Designing a minibinder for a ferritin/DPS domain protein

Target, a ferritin/DPS domain-containing protein from Eubacteriales: MDIEKLVDDFFESLPCKADQPYPETEVEGQNLRYAKLLMDAYSDGEKAEMTAITQYMHHHLTIQNKEIANVELCIALIEMKHLEMLGDLIKKLGGNPKYRNSNKSWWDGGQVAYGDTTEFKLKLDIEAEKAAIEGYKTLISEIKDKHVITALQRILDDEIVHLNILMALYRKYFNR

Starting design, a minibinder of 67 residues: MKLDLEEIIKDLNEVIEILEEKGREDLPDLVELALDVIDTIEDPKERLIIAYAFGKMFVGQKEYYKN

The two are predicted to dock like this:
């Protein structure tokens, strides 16, 4: 059994992502400045993929509504795919994709936003996705490597899907 | 990493020990959260796939923590 194909097929089948296939993680060449820029999207603060994965996993475990909890898990898995893509890009750009920011401060769970109610947890998720969207737009504007831009745009496309799904869940359950 | 749920869980627990030894107590909490998520997955095939993905995320990082 080819586990990598099974995993790839499973992730491609998830409904919480953009329709286009994920691009190969290629770079035009090594660029340590670009590697540093990606390290922050990888594991720094409230916009980072590490933070998103943790927040969605926590919400999956703590939200009682099964529809919402299943969406939280779906999104967490896609954010893990984004983390893998960023890690590969960082490595090919000449960096070292440890779970720490561009200033070499380790990621920690204190960077995650926590809420007490299902409604507030969804609001935090929506704000996190808005922040991620703006973060990826900024990152794309600062990079000229076309392969890296292609990968970042594909990640951005997923974040827009996440925002739309979360907003639809919020309207459905909290009529807001 | 092997395609075997018990072995993946063993490897994830080993990562927790390594991170605690390196003074990264908060990152072991994330690995424990991942173990809890794996326990919520009822379908055995999906559970194995998701566990494998977490294994890649954390076990594949071991060399980075040794430095």
């Amino acid at each position: 059994m080819d586990i990598e194909k099974l995993v790839d097929d499973f992730f491609e089948s998830l409904p919480c992502k953009a329709d286009q296939p994920y691009p190969e993680t290629e770079v035009e060449g090594q660029n340590l400045r670009y590697a540093k820029l990606l390290m922050d999207a990888y594991s720094d603060g409230e916009k980072a993929e590490m933070t998103a994965i943790t927040q969605y996993m926590h919400h999956h475990l703590t939200i009682q509504n099964k529809e919402i909890a299943n969406v939280e898990l779906c999104i967490a898995l896609i954010e893990m795919k984004h983390l893998e893509m960023l890690g590969d890009l960082i490595k090919k750009l000449g960096g070292n994709p440890k779970y720490r920011n561009s200033n070499k401060s380790w990621w920690d769970g204190g960077q995650v936003a926590y809420g007490d109610t299902t409604e507030f947890k969804l609001k935090l998720d929506i704000e996190a996705e808005k922040a991620a969207i703006e973060g990826y737009k900024t990152l794309i504007s600062e990079i000229k490597d076309k392969h890296v831009i292609t990968a970042l745009q594909r990640i951005l496309d997923d974040e827009i899907v996440h925002l739309n799904i979360l907003m639809a869940l919020y309207r459905k359950y909290f009529n807001r | 990493m092997k395609l075997d749920l018990e072995e993946i869980i063993k490897d994830l627990n080993e990562v927790i020990e390594i991170l605690e030894e390196k003074g990264r107590e908060d990152l072991p909490d994330l690995v424990e959260l991942a173990l809890d998520v794996i326990d919520t997955i009822e379908d055995p095939k999906e559970r194995l796939i998701i566990a494998y993905a977490f294994g890649k995320m954390f076990v594949g990082q071991k060399e980075y923590y040794k430095n």

The site on the target is a helical surface that includes Phe10, Phe11, Thr54, Met57 and Met80, bordered by loops carrying Tyr99, Trp106, Trp107 and Asp108. The binder meets it mainly with its second and third helices. All structures and binding changes here are computed, and none is confirmed by measurement. Each step makes substitutions in the reference, meaning the best binder so far.

We begin with L30H+A34P+Q61M. The binder's Leu30 rests on the target's Thr54 and Trp107, Ala34 grazes target Met57, and Gln61 lies against target Tyr99 while hydrogen bonding to Tyr42 and the Pro97 backbone. The variant is predicted to bind far less strongly than the reference, and it has no reliable pose. Proline may disrupt the second helix, but the three effects cannot be separated.

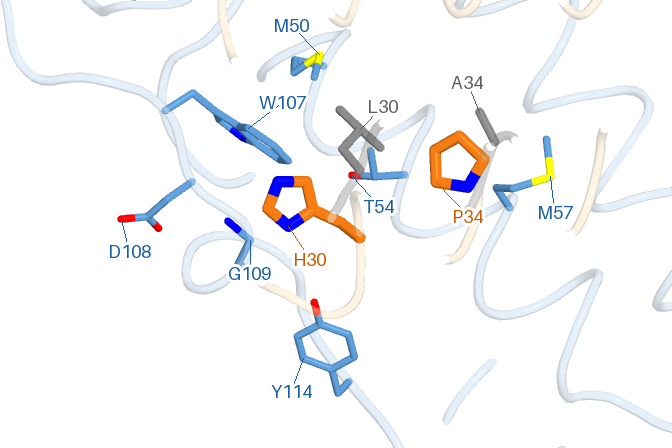
L30H and A34P near target Thr54, Met57 and Trp107, with old side chains in gray, new ones in orange and target residues in blue. Here and below, any dashes link polar atoms that lie close in one sampled model; the description keeps to bonds found in a majority of the models.

Next is A53E, at a third-helix alanine that sits against the target's Phe11. Here the substitution keeps predicted binding steady. Glutamate still reaches Phe11, but brings its charge near target Glu84, and the salt bridge from binder Lys56 to target Glu4 disappears. The reference is unchanged.

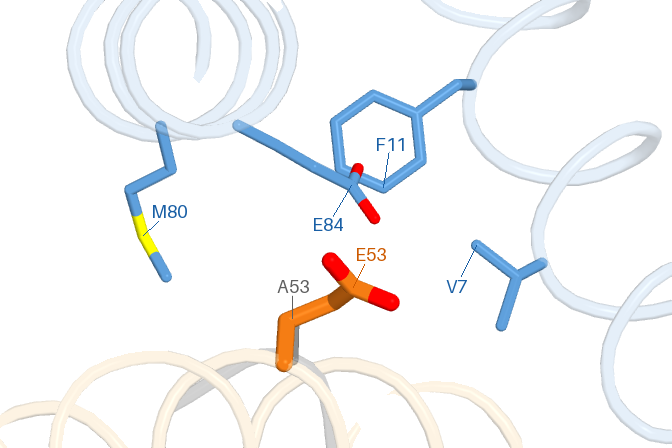
A53E with target Val7, Phe11, Met80 and Glu84.

I41L alters a loop residue that only brushes the target's Leu73. Set against the reference, this variant is a weaker binder in the model. Leucine makes the same faint contact, so the interface does not explain the drop.

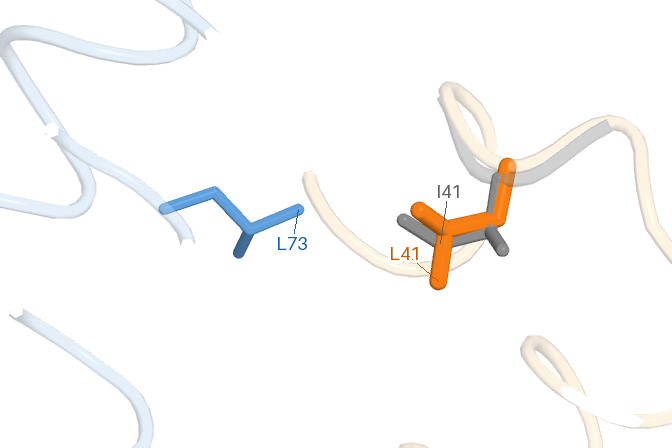
I41L beside target Leu73.

D26S replaces a second-helix aspartate that lies against the target's Asp108, negative charge beside negative charge. For predicted binding, it is beneficial. Serine stays against Asp108 and hydrogen bonds to the backbone of target Gly109, so it probably helps by trading repulsion for a polar contact. D26S joins the reference.

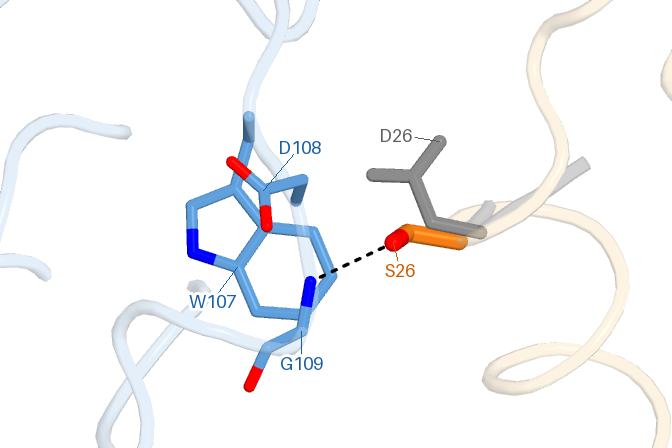
D26S with target Trp107, Asp108 and Gly109.

The following step tries Q61R, where the glutamine hydrogen bonds to target Tyr42 and leans on Tyr99. Binding drops sharply, according to the model, and no dependable pose emerges. The longer, charged arginine may be hard to accommodate in this particular design.

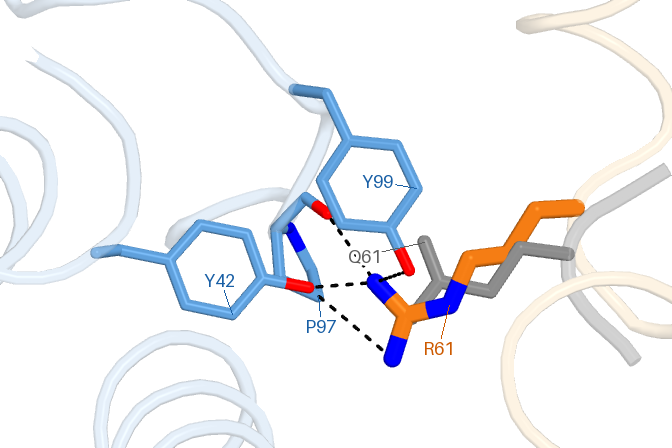
Q61R with target Tyr42, Pro97 and Tyr99.

E46R reverses the charge of a third-helix residue touching the target's Phe10. The variant keeps its predicted affinity. Arginine lies on the same ring, suggesting that the side chain's carbon stem matters more than its charge. Glu46 stays.

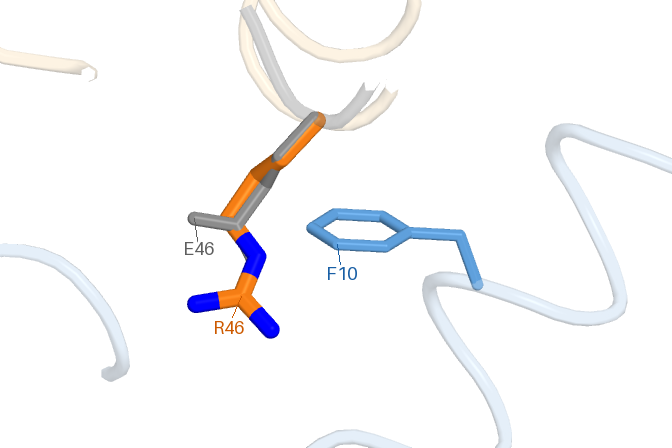
E46R beside target Phe10.

A53E returns, now alongside Ser26, again replacing the alanine against target Phe11. This time the variant seems, by the computation, to bind far less strongly than the reference. Glutamate again approaches target Glu84, while binder Leu33 loses target Met57 and binder Val37 loses target His60. The charge may be a liability, though the contacts do not show why it is tolerated in one design and costly in the other.

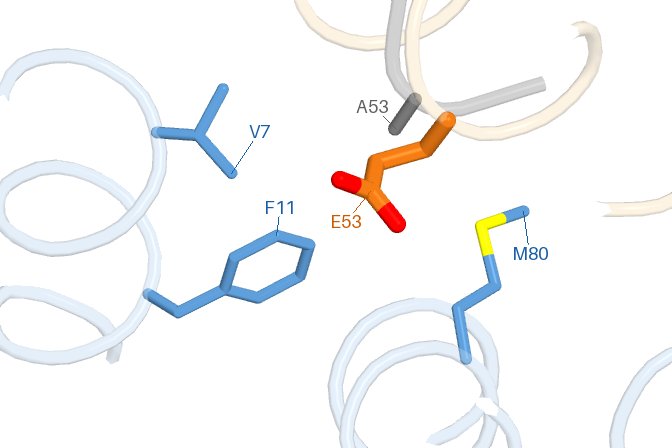
A53E with target Val7, Phe11 and Met80.

R24L changes a binder loop residue that rests on the target's Trp106. Here the substitution raises predicted binding. Leucine keeps that contact, binder Lys22 and Tyr65 join it on the ring, and Ser26 reaches target Trp107. A compact hydrophobic side chain plausibly lets the binder close around these tryptophans. R24L is carried forward.

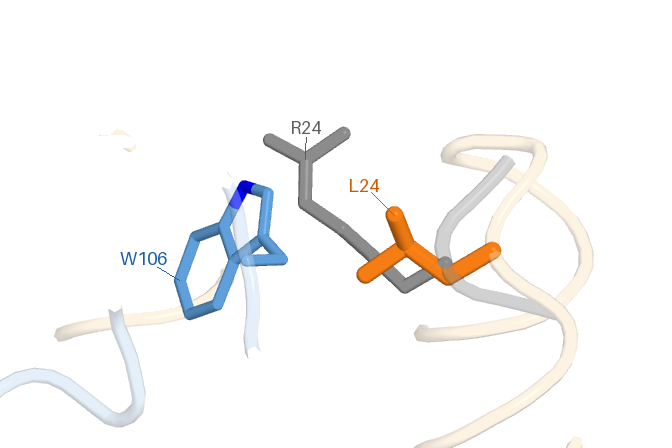
R24L beside target Trp106.

Then comes L3I+L33K+A53L. Binder Leu3 touches target Ile3, Leu33 spans target Thr54, Met57 and Leu61, and Ala53 meets target Phe11. The variant is an equivalent binder in the model. The new isoleucine keeps its partner, lysine exchanges target Met57 for His58, and Leu53 extends to target Val7 and Phe10, while binder Ile49 loses Val7. Gains and losses may cancel, and the reference stands.

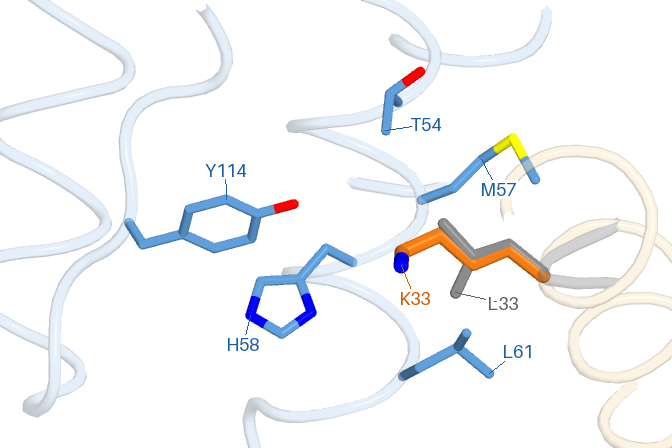
L33K with target Thr54, Met57, His58 and Leu61.

S26Y+L30E+Y65F follows. Ser26 hydrogen bonds to target Asp108 and the Gly109 backbone, Leu30 covers target Met50, Thr54, Met57 and Trp107, and Tyr65 lies on target Trp106. For predicted binding, the combination is detrimental. Neither new aromatic residue holds a stable contact, Glu30 retains only Met50 and Trp107, and binder Lys22 and Leu24 leave Trp106. The grip on the tryptophan loop appears to loosen, though no single substitution can be blamed.

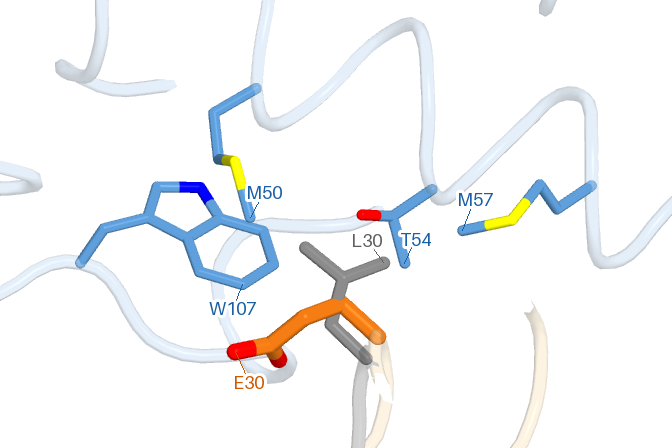
L30E with target Met50, Thr54, Met57 and Trp107.

We try L27E, at a second-helix leucine nestled among the target's Tyr99, Trp106 and Trp107. Modelled binding falls steeply. Glutamate merely skims the tryptophans, binder Ser26 loses its hydrogen bond to target Asp108, and Tyr65 leaves Trp106. This aromatic cluster probably needs a hydrophobic partner, since a carboxylate is costly to take out of water.

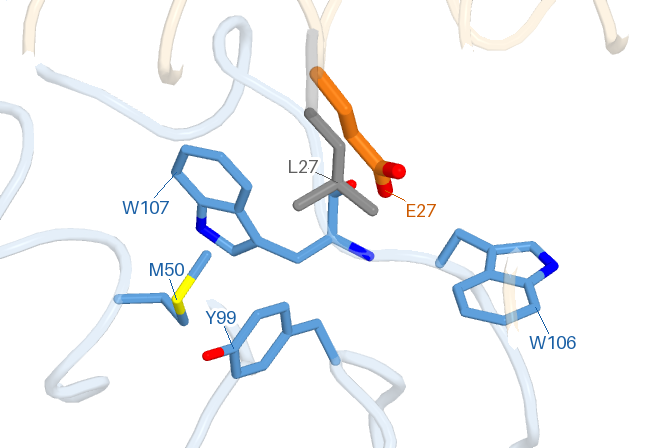
L27E with target Met50, Tyr99, Trp106 and Trp107.

S26A+L30T+K45E changes the serine bonded to target Asp108 and Gly109, the leucine reaching target Met57 and Trp107, and a lysine that grazes target Leu6. The variant loses a great deal of predicted affinity. Alanine cannot make the serine's side-chain hydrogen bonds, threonine touches only target Met50 and Thr54, and Glu45 remains peripheral. The first two changes are the likelier causes, but neither is isolated.

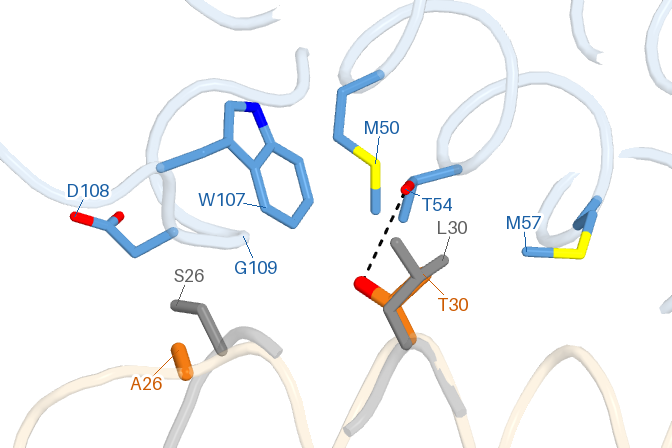
L30T and S26A with target Thr54, Met57, Trp107, Asp108 and Gly109.

Y64D replaces a tyrosine near the binder's C-terminus that lies on target Pro97 and Lys98. The variant appears in the model to bind about as strongly as the reference. Aspartate keeps only Lys98, while binder Gln61 regains its hydrogen bond to the Pro97 backbone. The ring seems dispensable, but the substitution is not kept at this step.

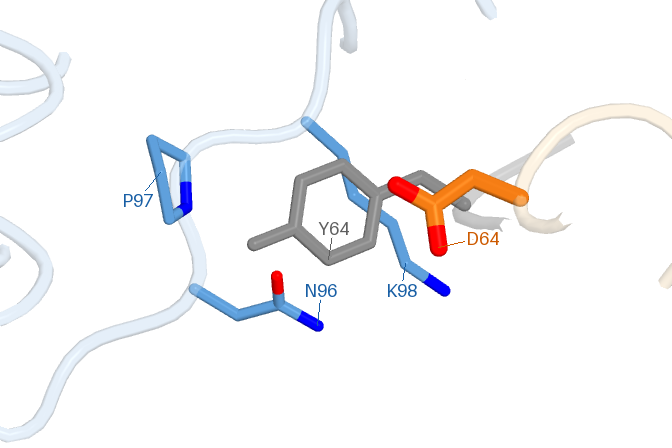
Y64D with target Asn96, Pro97 and Lys98.

Next is D11E+Q61R+Y64D. Asp11, in the first helix, has no lasting target contact, Gln61 now touches only target Tyr99, and Tyr64 lies on target Pro97 and Lys98. Here the combination raises predicted binding, and all three substitutions enter the reference. Arg61 hydrogen bonds to target Tyr42 and the Pro97 backbone while resting on Tyr99, Asp64 touches Lys98, and Glu11 stays clear of the target. Q61R alone fared very badly before R24L, and Y64D alone was neutral, so the gain probably depends on context. Perhaps Asp64 makes room for the arginine or balances its charge.

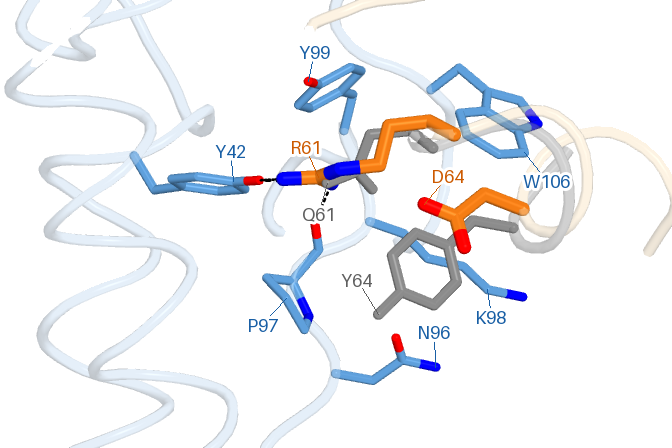
Q61R and Y64D with target Tyr42, Pro97, Lys98 and Tyr99.

L33E alters a second-helix leucine that now only skims target Thr54, Met57 and Leu61. Set against the reference, the variant is a far weaker predicted binder, with no trustworthy pose. Such light contacts do not explain so large a loss. Lysine was tolerated here in combination, so the shorter, negatively charged side chain may be the problem.

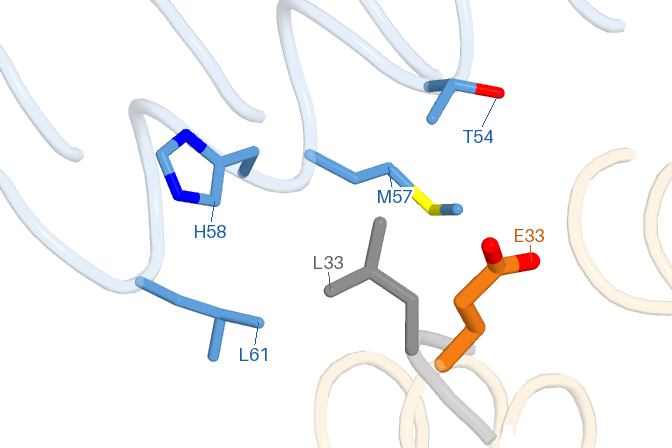
L33E, with the variant laid onto the earlier design's pose, near target Thr54, Met57, His58 and Leu61.

Y65H changes the binder tyrosine that rests on target Trp106. For predicted binding, it is strongly detrimental. Histidine touches target Tyr99 instead, suggesting that its smaller, more polar ring is a poor partner for the tryptophan.

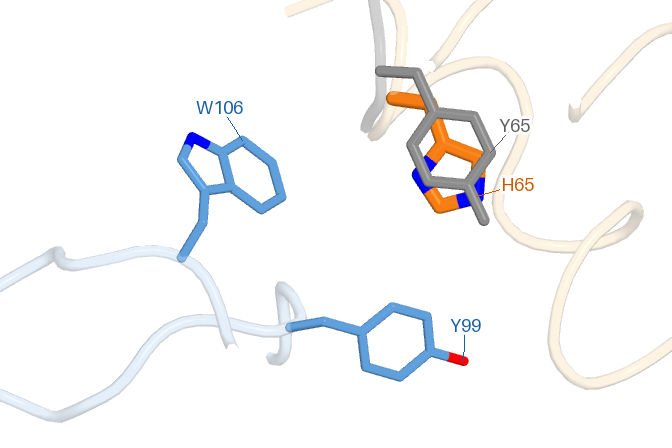
Y65H with target Tyr99 and Trp106.

We try Y65R at the same tyrosine on target Trp106. Binding drops sharply in the model. Arginine finds no stable contact, and binder Lys22 also leaves Trp106. Since phenylalanine lost this contact too, albeit among other substitutions, both the ring and the hydroxyl of tyrosine may matter.

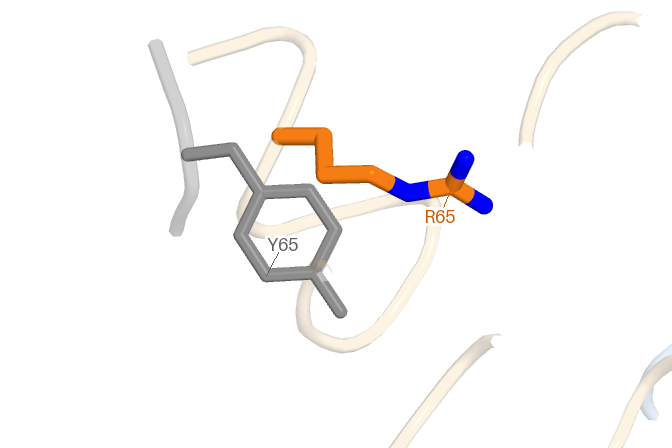
Y65R, with the old binder laid onto the new pose and no target residue close enough to be drawn.

The best design carries D11E+R24L+D26S+Q61R+Y64D: MKLDLEEIIKELNEVIEILEEKGLESLPDLVELALDVIDTIEDPKERLIIAYAFGKMFVGRKEDYKN

It has a confidently modelled interface and is predicted to bind far more strongly than the starting design.

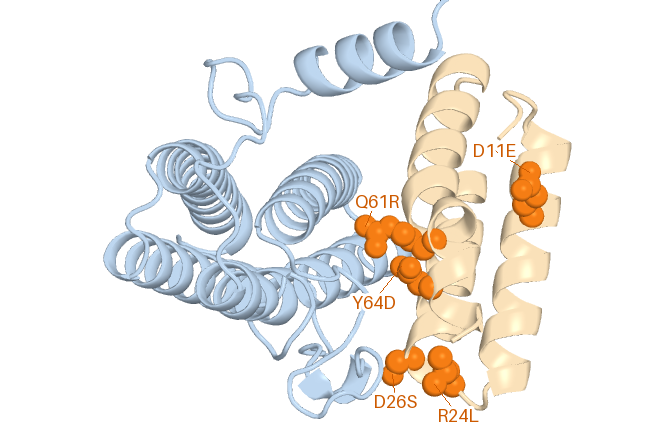
The whole final complex, with the target in pale blue, the binder in pale orange and side chains that differ from the start as orange spheres.

For this target, the predictions favor a close fit around its aromatic loop residues. Binder Leu24 and Tyr65 rest on Trp106, and Leu27 sits among Tyr99, Trp106 and Trp107. At binder position 26, they favor a small hydrogen-bonding side chain facing target Asp108 and Gly109. Arginine at 61 can link target Tyr42, Pro97 and Tyr99, but it is favored only in the design that also has Leu24, Glu11 and Asp64.

Across the target's helices, the modelled interface rests on hydrophobic binder residues: Leu30, Val37, Ile49, Ile50, Phe54 and Met57. Binder Lys56 adds salt bridges to target Glu4 and Glu84. Most of these positions were never varied, so their importance is inferred from contacts, while position 46 tolerates either charge. The predictions argue against acidic residues at binder positions 26, 27 and 33, probably also at 30 and 53, and against replacing Ile41 with leucine or Tyr65 with histidine or arginine.